# Tuning an antibody Fv against a BolA-like protein

The target is a BolA-like protein from Trypanosomatidae, possibly a single domain of it.

Target sequence: MFRVAPRLLAAYTAADIQAKLESSEALKPVQSVRVVDVSAGCGSFFNIDIVSPVFQGKSLIQQHRLVNSVLEEEISTIHGFTLNTKSK

Starting Fv, numbered sequentially along each chain: VH: QVQLQQSGAELVKPGASVKISCKASGVSFKGYDVNWVKQRPGKGLEWIGQIFPGLGDTNYNGKFKGKATLTADKSSSTAYMQLSSLSSEDSAVYFCARAIDIGRDEILDYWGQGTSVTVSS VL: DIQMTQTTSSLSASLGDRVTISCRASQDIDGKLNWYQQKPDGTVKLLIYYADKLESGVPSRFSGSGSGTDYSLTISNLEQEDIATYFCQQSESYRFTFGGGTKLEIK

Predicted structure:
């Protein structure tokens, strides 16, 4: 998916997104989270890696739907992200 | 329960415009592209374009530039498509569909029921 | 644009049969191929994504396969509810394109 990058200030940082994922009841227990701003600090593109046993037994699309629902507000404000989900 | 609810059938005259709505309930439009697809009788499916309601970004199939205009109201989870300068070739069923991007594929995971547009004099 | 071709426009088969519907892309789409079912009432739903992955709630008698330019949808043990038109769609490019559809009838 491609979107035109916004001008300057991000609504959310990589740290904000990471904290949101780590504290989510829907994703517990969270074994690891890595969120990297790949837009040179503009906050418009993120790489998200998350490991949680909650993904066990879920199809790939179900895992992505779950994370997207947790980050609904955050992802609505950015131009894009990559999401890698693993159960272990 | 997951629903993309589209506005009702339209019977319109040549040269007029029509605006079709697509409202999400039970699922979010935030963070997802909303796509529009045309199906004429006896023809396949044609992708018209997409809108990202969060930022208002659009992409159009070049065939539909000037014909279709996509807008959205993210606060009401409603997407719109306006068709202008209608002719008989615009008579079709029009679908909205939500796209989810899983990185290696982009998928139309939920579809509206379709809106029939009939252009007749 | 990437052209998607389903050479079989309609198919007739018996209950319990196994059928295969083919879809060919005009260029390599790297497995980015989805299948949709349109019931006679016009409703459309996702069946298969990323060539061979089954959407939740879709019966296991549906399966997908293929790579590169050649893809197929297989329906084993046909049931009456499988009467529908089946469309493939590529997502390799931002300009999604669909196959022409294959209408499946039982009998």

All structures and outcomes here are computed, with each verdict resting on the score of a modelled interface rather than on an experiment.

## Step 1

What does light-chain S56G do to the starting design?

Prediction: Computed binding is about unchanged. In CDR-L2, S56 hydrogen-bonds to target Q62, whereas glycine has no side chain and keeps no steady contact. Heavy-chain I102 picks up packing against target I61. The serine's hydrogen bond appears dispensable, and the starting design remains the current lead.

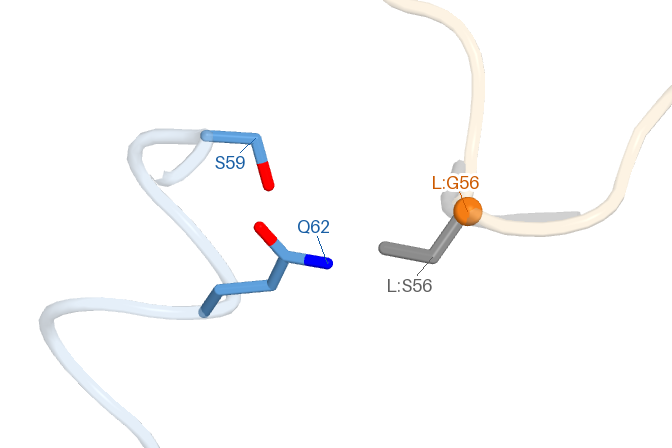
Light-chain S56G near target S59 and Q62, with the old side chain in gray, the new one in orange and target residues in blue. Here and below, any dashes link polar atoms that lie close in one sampled model; a bond that most other predictions lack is treated as absent in the text.

## Step 2

How does heavy-chain F52Y + I102T fare?

Prediction: The variant is expected to be a much weaker binder and is dropped. F52 in CDR-H2 rests against target R3 and S76, and I102 in CDR-H3 against target L60 and H64. The model cannot place the variant reliably, so its contacts are unknown. Both substitutions bring a hydroxyl to a packing surface, which may be costly, but either could be responsible.

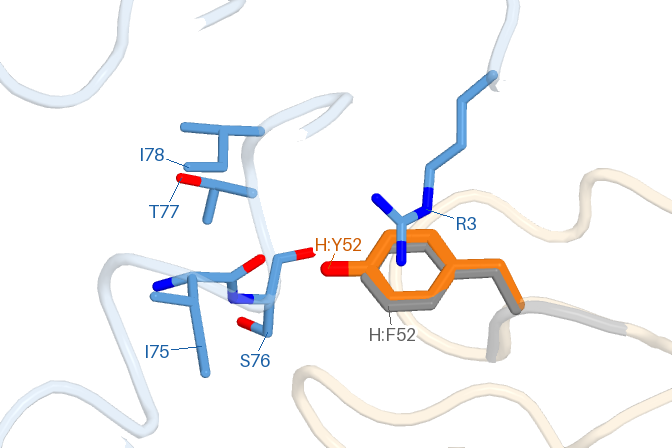
Heavy-chain F52Y, overlaid on the earlier pose, with target R3 and I75 to I78.

## Step 3

What follows from heavy-chain D33I + L55V?

Prediction: Computed binding goes down sharply, and neither substitution is kept. D33 in CDR-H1 only grazes target M1 and R3, while L55 in CDR-H2 lies against target T77 and H79. No dependable binding arrangement emerges. Isoleucine removes a charge and valine shortens a nonpolar contact, but their effects cannot be separated.

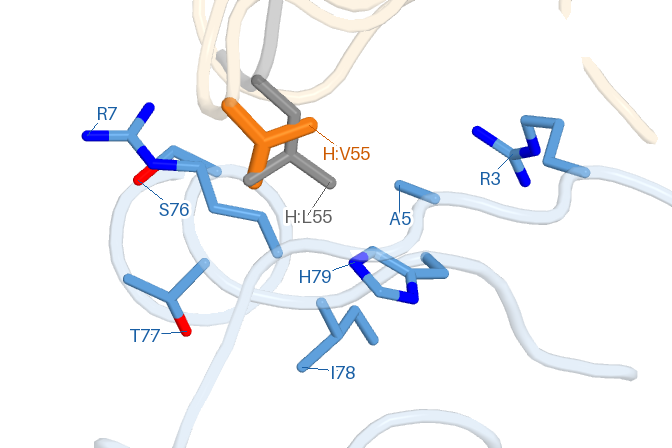
Heavy-chain L55V with target R3, A5, R7 and S76 to H79.

## Step 4

How does heavy-chain F29L + light-chain S56I compare with the current lead?

Prediction: The pair is superior by the score, and both substitutions enter the current lead. Heavy-chain position 29 in CDR-H1 has no steady target contact before or after. Light-chain I56 replaces the hydrogen bond to target Q62 with packing, plausibly against the glutamine's methylene groups.

Heavy-chain K30 loses its packing on target E72. Heavy-chain I102 gains target I61, though it also does so in step 1 without a net benefit. The Q62 packing may help, but an indirect effect of L29 is also possible.

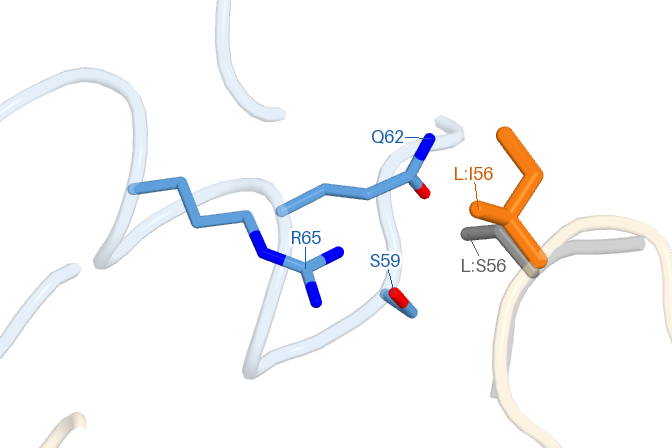
Light-chain S56I with target S59, Q62 and R65.

## Step 5

What is the effect of heavy-chain E106L + Y110D?

Prediction: This combination is computed to be highly unfavorable and is set aside. Both sites are in CDR-H3, where E106 has no lasting target contact and Y110 hydrogen-bonds to target R65. The variant's position on the target is uncertain. Aspartate might seem a natural partner for arginine, but it lacks tyrosine's reach and flat ring. Losing the charge at 106 could also disturb the loop.

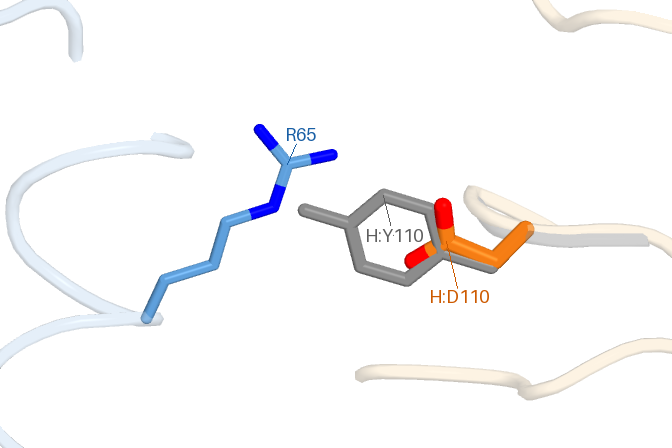
Heavy-chain Y110D, overlaid on the earlier pose, with target R65.

## Step 6

Where does heavy-chain I100Q + I107G leave the design?

Prediction: It is far inferior by the score, so the current lead stands. In CDR-H3, I100 nestles against I61, H64 and R65 of a target helix, and I107 also touches I61. The model finds no convincing fit for the variant. Making one isoleucine polar and removing the other's side chain probably strips the nonpolar cover from target I61, though the share of each is unknown.

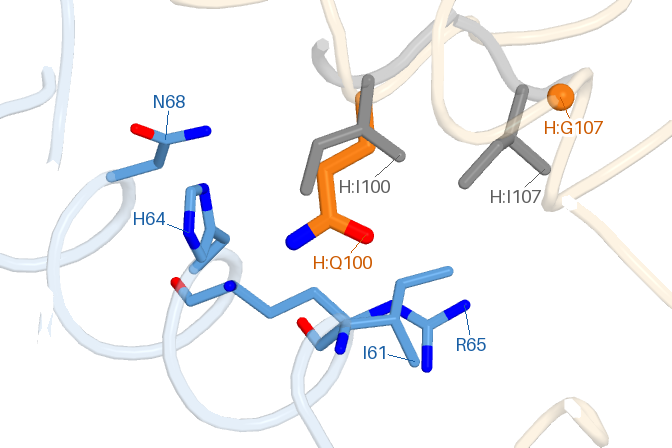
Heavy-chain I100Q + I107G, overlaid on the earlier pose, with target I61, H64, R65 and N68.

## Step 7

What happens with heavy-chain S28L + D33S?

Prediction: A much weaker binder is expected, and the pair is discarded. In CDR-H1, S28 touches and hydrogen-bonds to target E72, while D33 has no steady contact. No trustworthy complex results. Leucine is bulkier than serine and has no hydroxyl to offer a carboxylate. However, D33 is also replaced in step 3, so it may have a structural role.

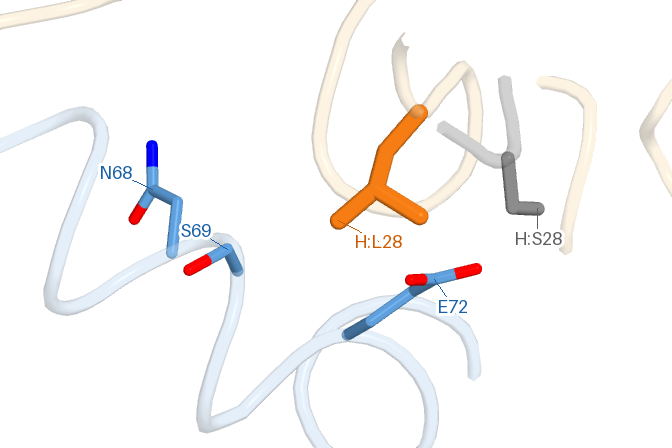
Heavy-chain S28L, overlaid on the earlier pose, with target N68, S69 and E72.

## Step 8

What comes of heavy-chain G31Y + Y110N?

Prediction: Computed binding falls steeply, and the current lead is retained. G31 in CDR-H1 just brushes target E72, I75 and S76, and Y110 hydrogen-bonds to target R65. The variant cannot be placed with confidence. A ring at 31 may crowd the target, and asparagine at 110 may be too short, like aspartate in step 5. Neither explanation is tested alone.

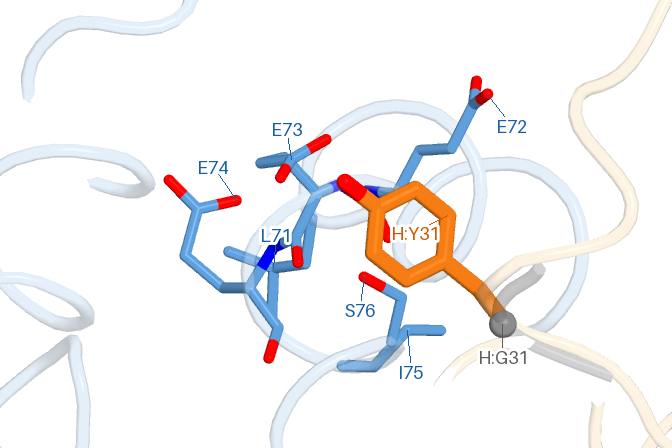
Heavy-chain G31Y, overlaid on the earlier pose, with target L71 to S76.

## Step 9

How does the model judge heavy-chain F52I + L55G?

Prediction: The pair is computed to be strongly unfavorable and goes no further. In the current lead, F52 sits against target S76, and L55 against target T77 and H79. The variant has no well-defined binding mode. Removing the ring and the leucine side chain together probably leaves CDR-H2 too little surface to hold this patch.

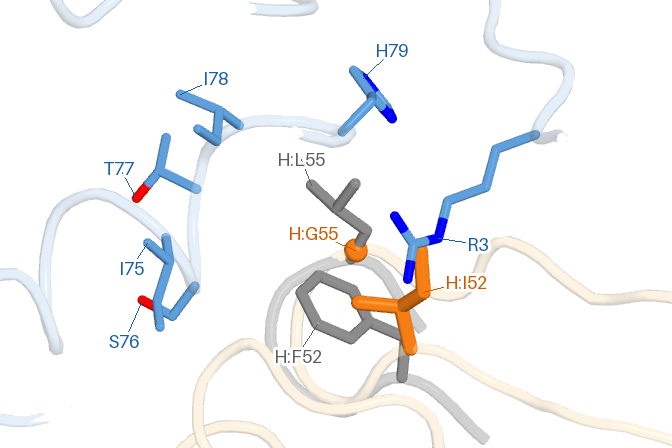
Heavy-chain F52I + L55G with target R3 and I75 to H79.

## Step 10

What does heavy-chain I107F do?

Prediction: The variant is far inferior by the score and is not adopted. I107 in CDR-H3 lies against target I61, and with phenylalanine the model no longer settles on a reliable complex. Here the loss belongs to a single substitution. Since both side chains are hydrophobic, size and shape seem to matter: the ring may not fit where the branched chain does.

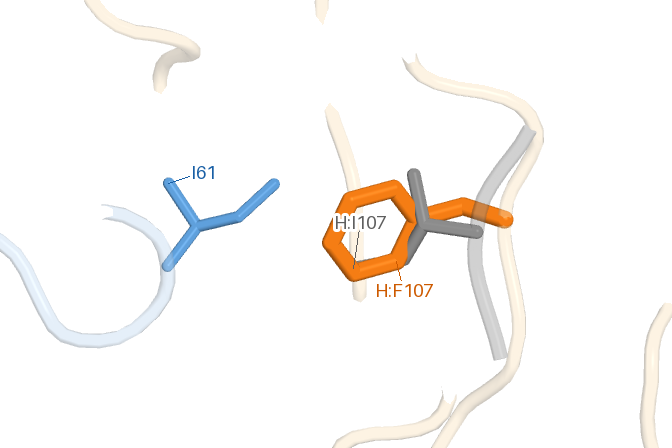
Heavy-chain I107F, overlaid on the earlier pose, with target I61.

## Step 11

What results from heavy-chain L55P + light-chain Y94W?

Prediction: The score is essentially level, so the current lead stays. Heavy-chain P55 keeps leucine's contact with target H79 but loses T77. Light-chain position 94 in CDR-L3 has no steady target contact with either ring.

Heavy-chain F52 shifts from target S76 to H79, heavy-chain D57 also reaches H79, and heavy-chain K30 regains target E72. Light-chain Y49 loses its hydrogen bond to the target I61 backbone. These gains and losses may cancel, and leucine at 55 is evidently not essential in this combination.

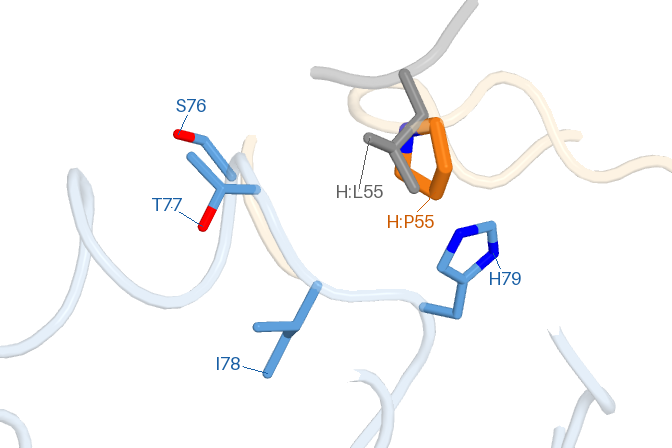
Heavy-chain L55P with target S76, T77, I78 and H79.

## Step 12

How does heavy-chain Y32L + D109E turn out?

Prediction: Computed binding drops a long way, and both substitutions are left behind. Y32 in CDR-H1 leans on target N68, while D109 in CDR-H3 packs against target R65 and forms a salt bridge with it. The modelled complex becomes unreliable. Glutamate keeps the charge but is one carbon longer, which may misalign the bridge. Loss of the tyrosine ring could equally be the cause.

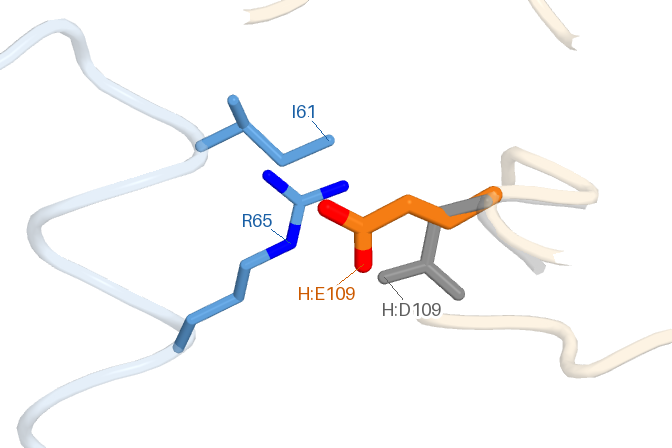
Heavy-chain D109E, overlaid on the earlier pose, with target I61 and R65.

## Step 13

What is the effect of heavy-chain Q50A?

Prediction: The variant is expected to be a stronger binder and becomes the current lead. Position 50 in CDR-H2 has no steady target contact as glutamine or alanine, so the contacts do not explain the gain. A smaller side chain might let neighboring loops settle more comfortably.

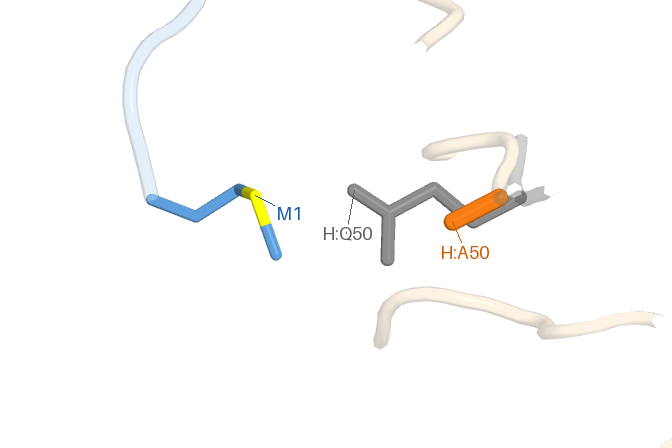
Heavy-chain Q50A with target M1.

## Step 14

How does heavy-chain L55F + D109Y compare?

Prediction: It is computed to be very unfavorable and is not carried forward. L55 covers target T77 and H79, and D109 pairs with target R65. The variant lacks a credible placement. Tyrosine cannot form the salt bridge, and phenylalanine adds bulk to CDR-H2. Together with step 12, this suggests that aspartate matters at 109, although a second substitution clouds both results.

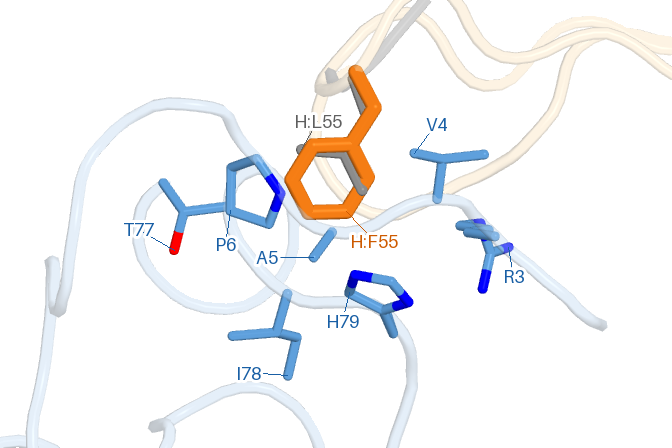
Heavy-chain L55F, overlaid on the earlier pose, with target R3 to P6 and T77 to H79.

## Step 15

What does heavy-chain K30N + D101N do?

Prediction: Computed binding goes up, and both substitutions join the current lead. K30 in CDR-H1 packs on target E72 and S76 and forms a salt bridge with E73, whereas N30 only skims S76. In CDR-H3, D101 grazes target M1 and H64, while N101 hydrogen-bonds to H64 through its own backbone.

Elsewhere in the heavy chain, S28 now bonds to target E72 through its backbone instead, Y32 gains packing on target I75, and Y110 gains packing on target R65. A better overall fit may outweigh the lost salt bridge, but neither substitution can be credited alone.

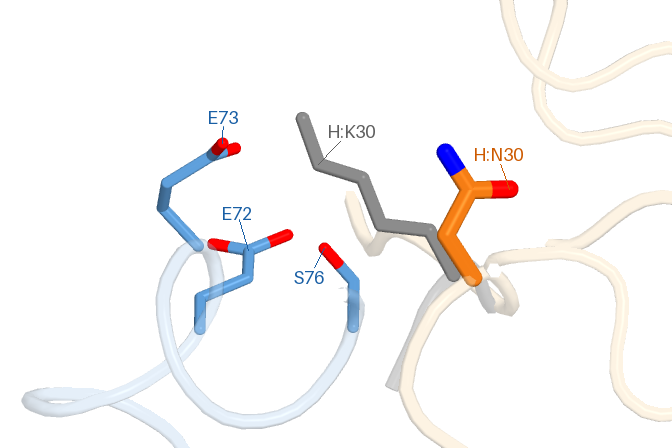
Heavy-chain K30N with target E72, E73 and S76.

## The final design

The best design overall carries heavy-chain F29L + K30N + Q50A + D101N and light-chain S56I. It is expected to be a much stronger binder than the start, and its interface is modelled with confidence.

Final sequence: VH: QVQLQQSGAELVKPGASVKISCKASGVSLNGYDVNWVKQRPGKGLEWIGAIFPGLGDTNYNGKFKGKATLTADKSSSTAYMQLSSLSSEDSAVYFCARAINIGRDEILDYWGQGTSVTVSS VL: DIQMTQTTSSLSASLGDRVTISCRASQDIDGKLNWYQQKPDGTVKLLIYYADKLEIGVPSRFSGSGSGTDYSLTISNLEQEDIATYFCQQSESYRFTFGGGTKLEIK

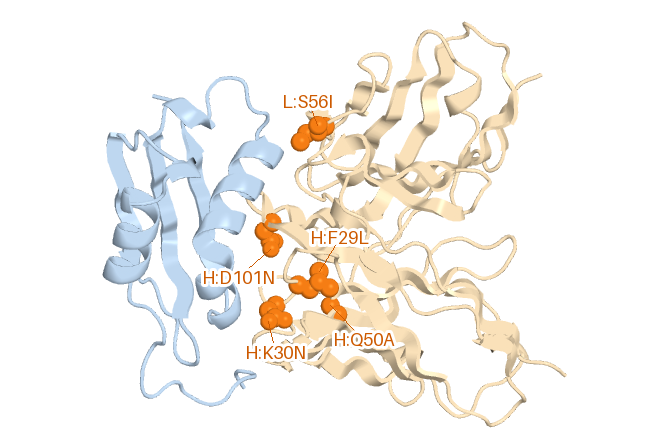
The whole final complex, with the target in pale blue, the binder in pale orange and side chains that differ from the start as orange spheres.

## What this target wants from a binder

The predictions favor branched nonpolar side chains against the target helix at L60, I61 and H64, supplied by heavy-chain I100 and I102. They also favor isoleucine at heavy-chain 107. Light-chain Y49 packs on target I61 and bonds to its backbone, while light-chain I56 covers target Q62.

Around target R65, the favored arrangement has two acids, heavy-chain D109 and light-chain E55, plus the ring and hydrogen bond of heavy-chain Y110. From target E72 to H79, it has small, polar heavy-chain S28, aromatic Y32 and F52, and nonpolar L55, where proline appears tolerable. The salt bridge to target E73 seems expendable, and heavy-chain alanine at 50 helps without a steady contact.

The clearest thing to avoid is phenylalanine at heavy-chain 107. Paired substitutions also argue, less conclusively, against polar replacements for heavy-chain I100 or I102, bulk at heavy-chain 28 or 31, and replacing heavy-chain Y32, D33, F52, D109 or Y110.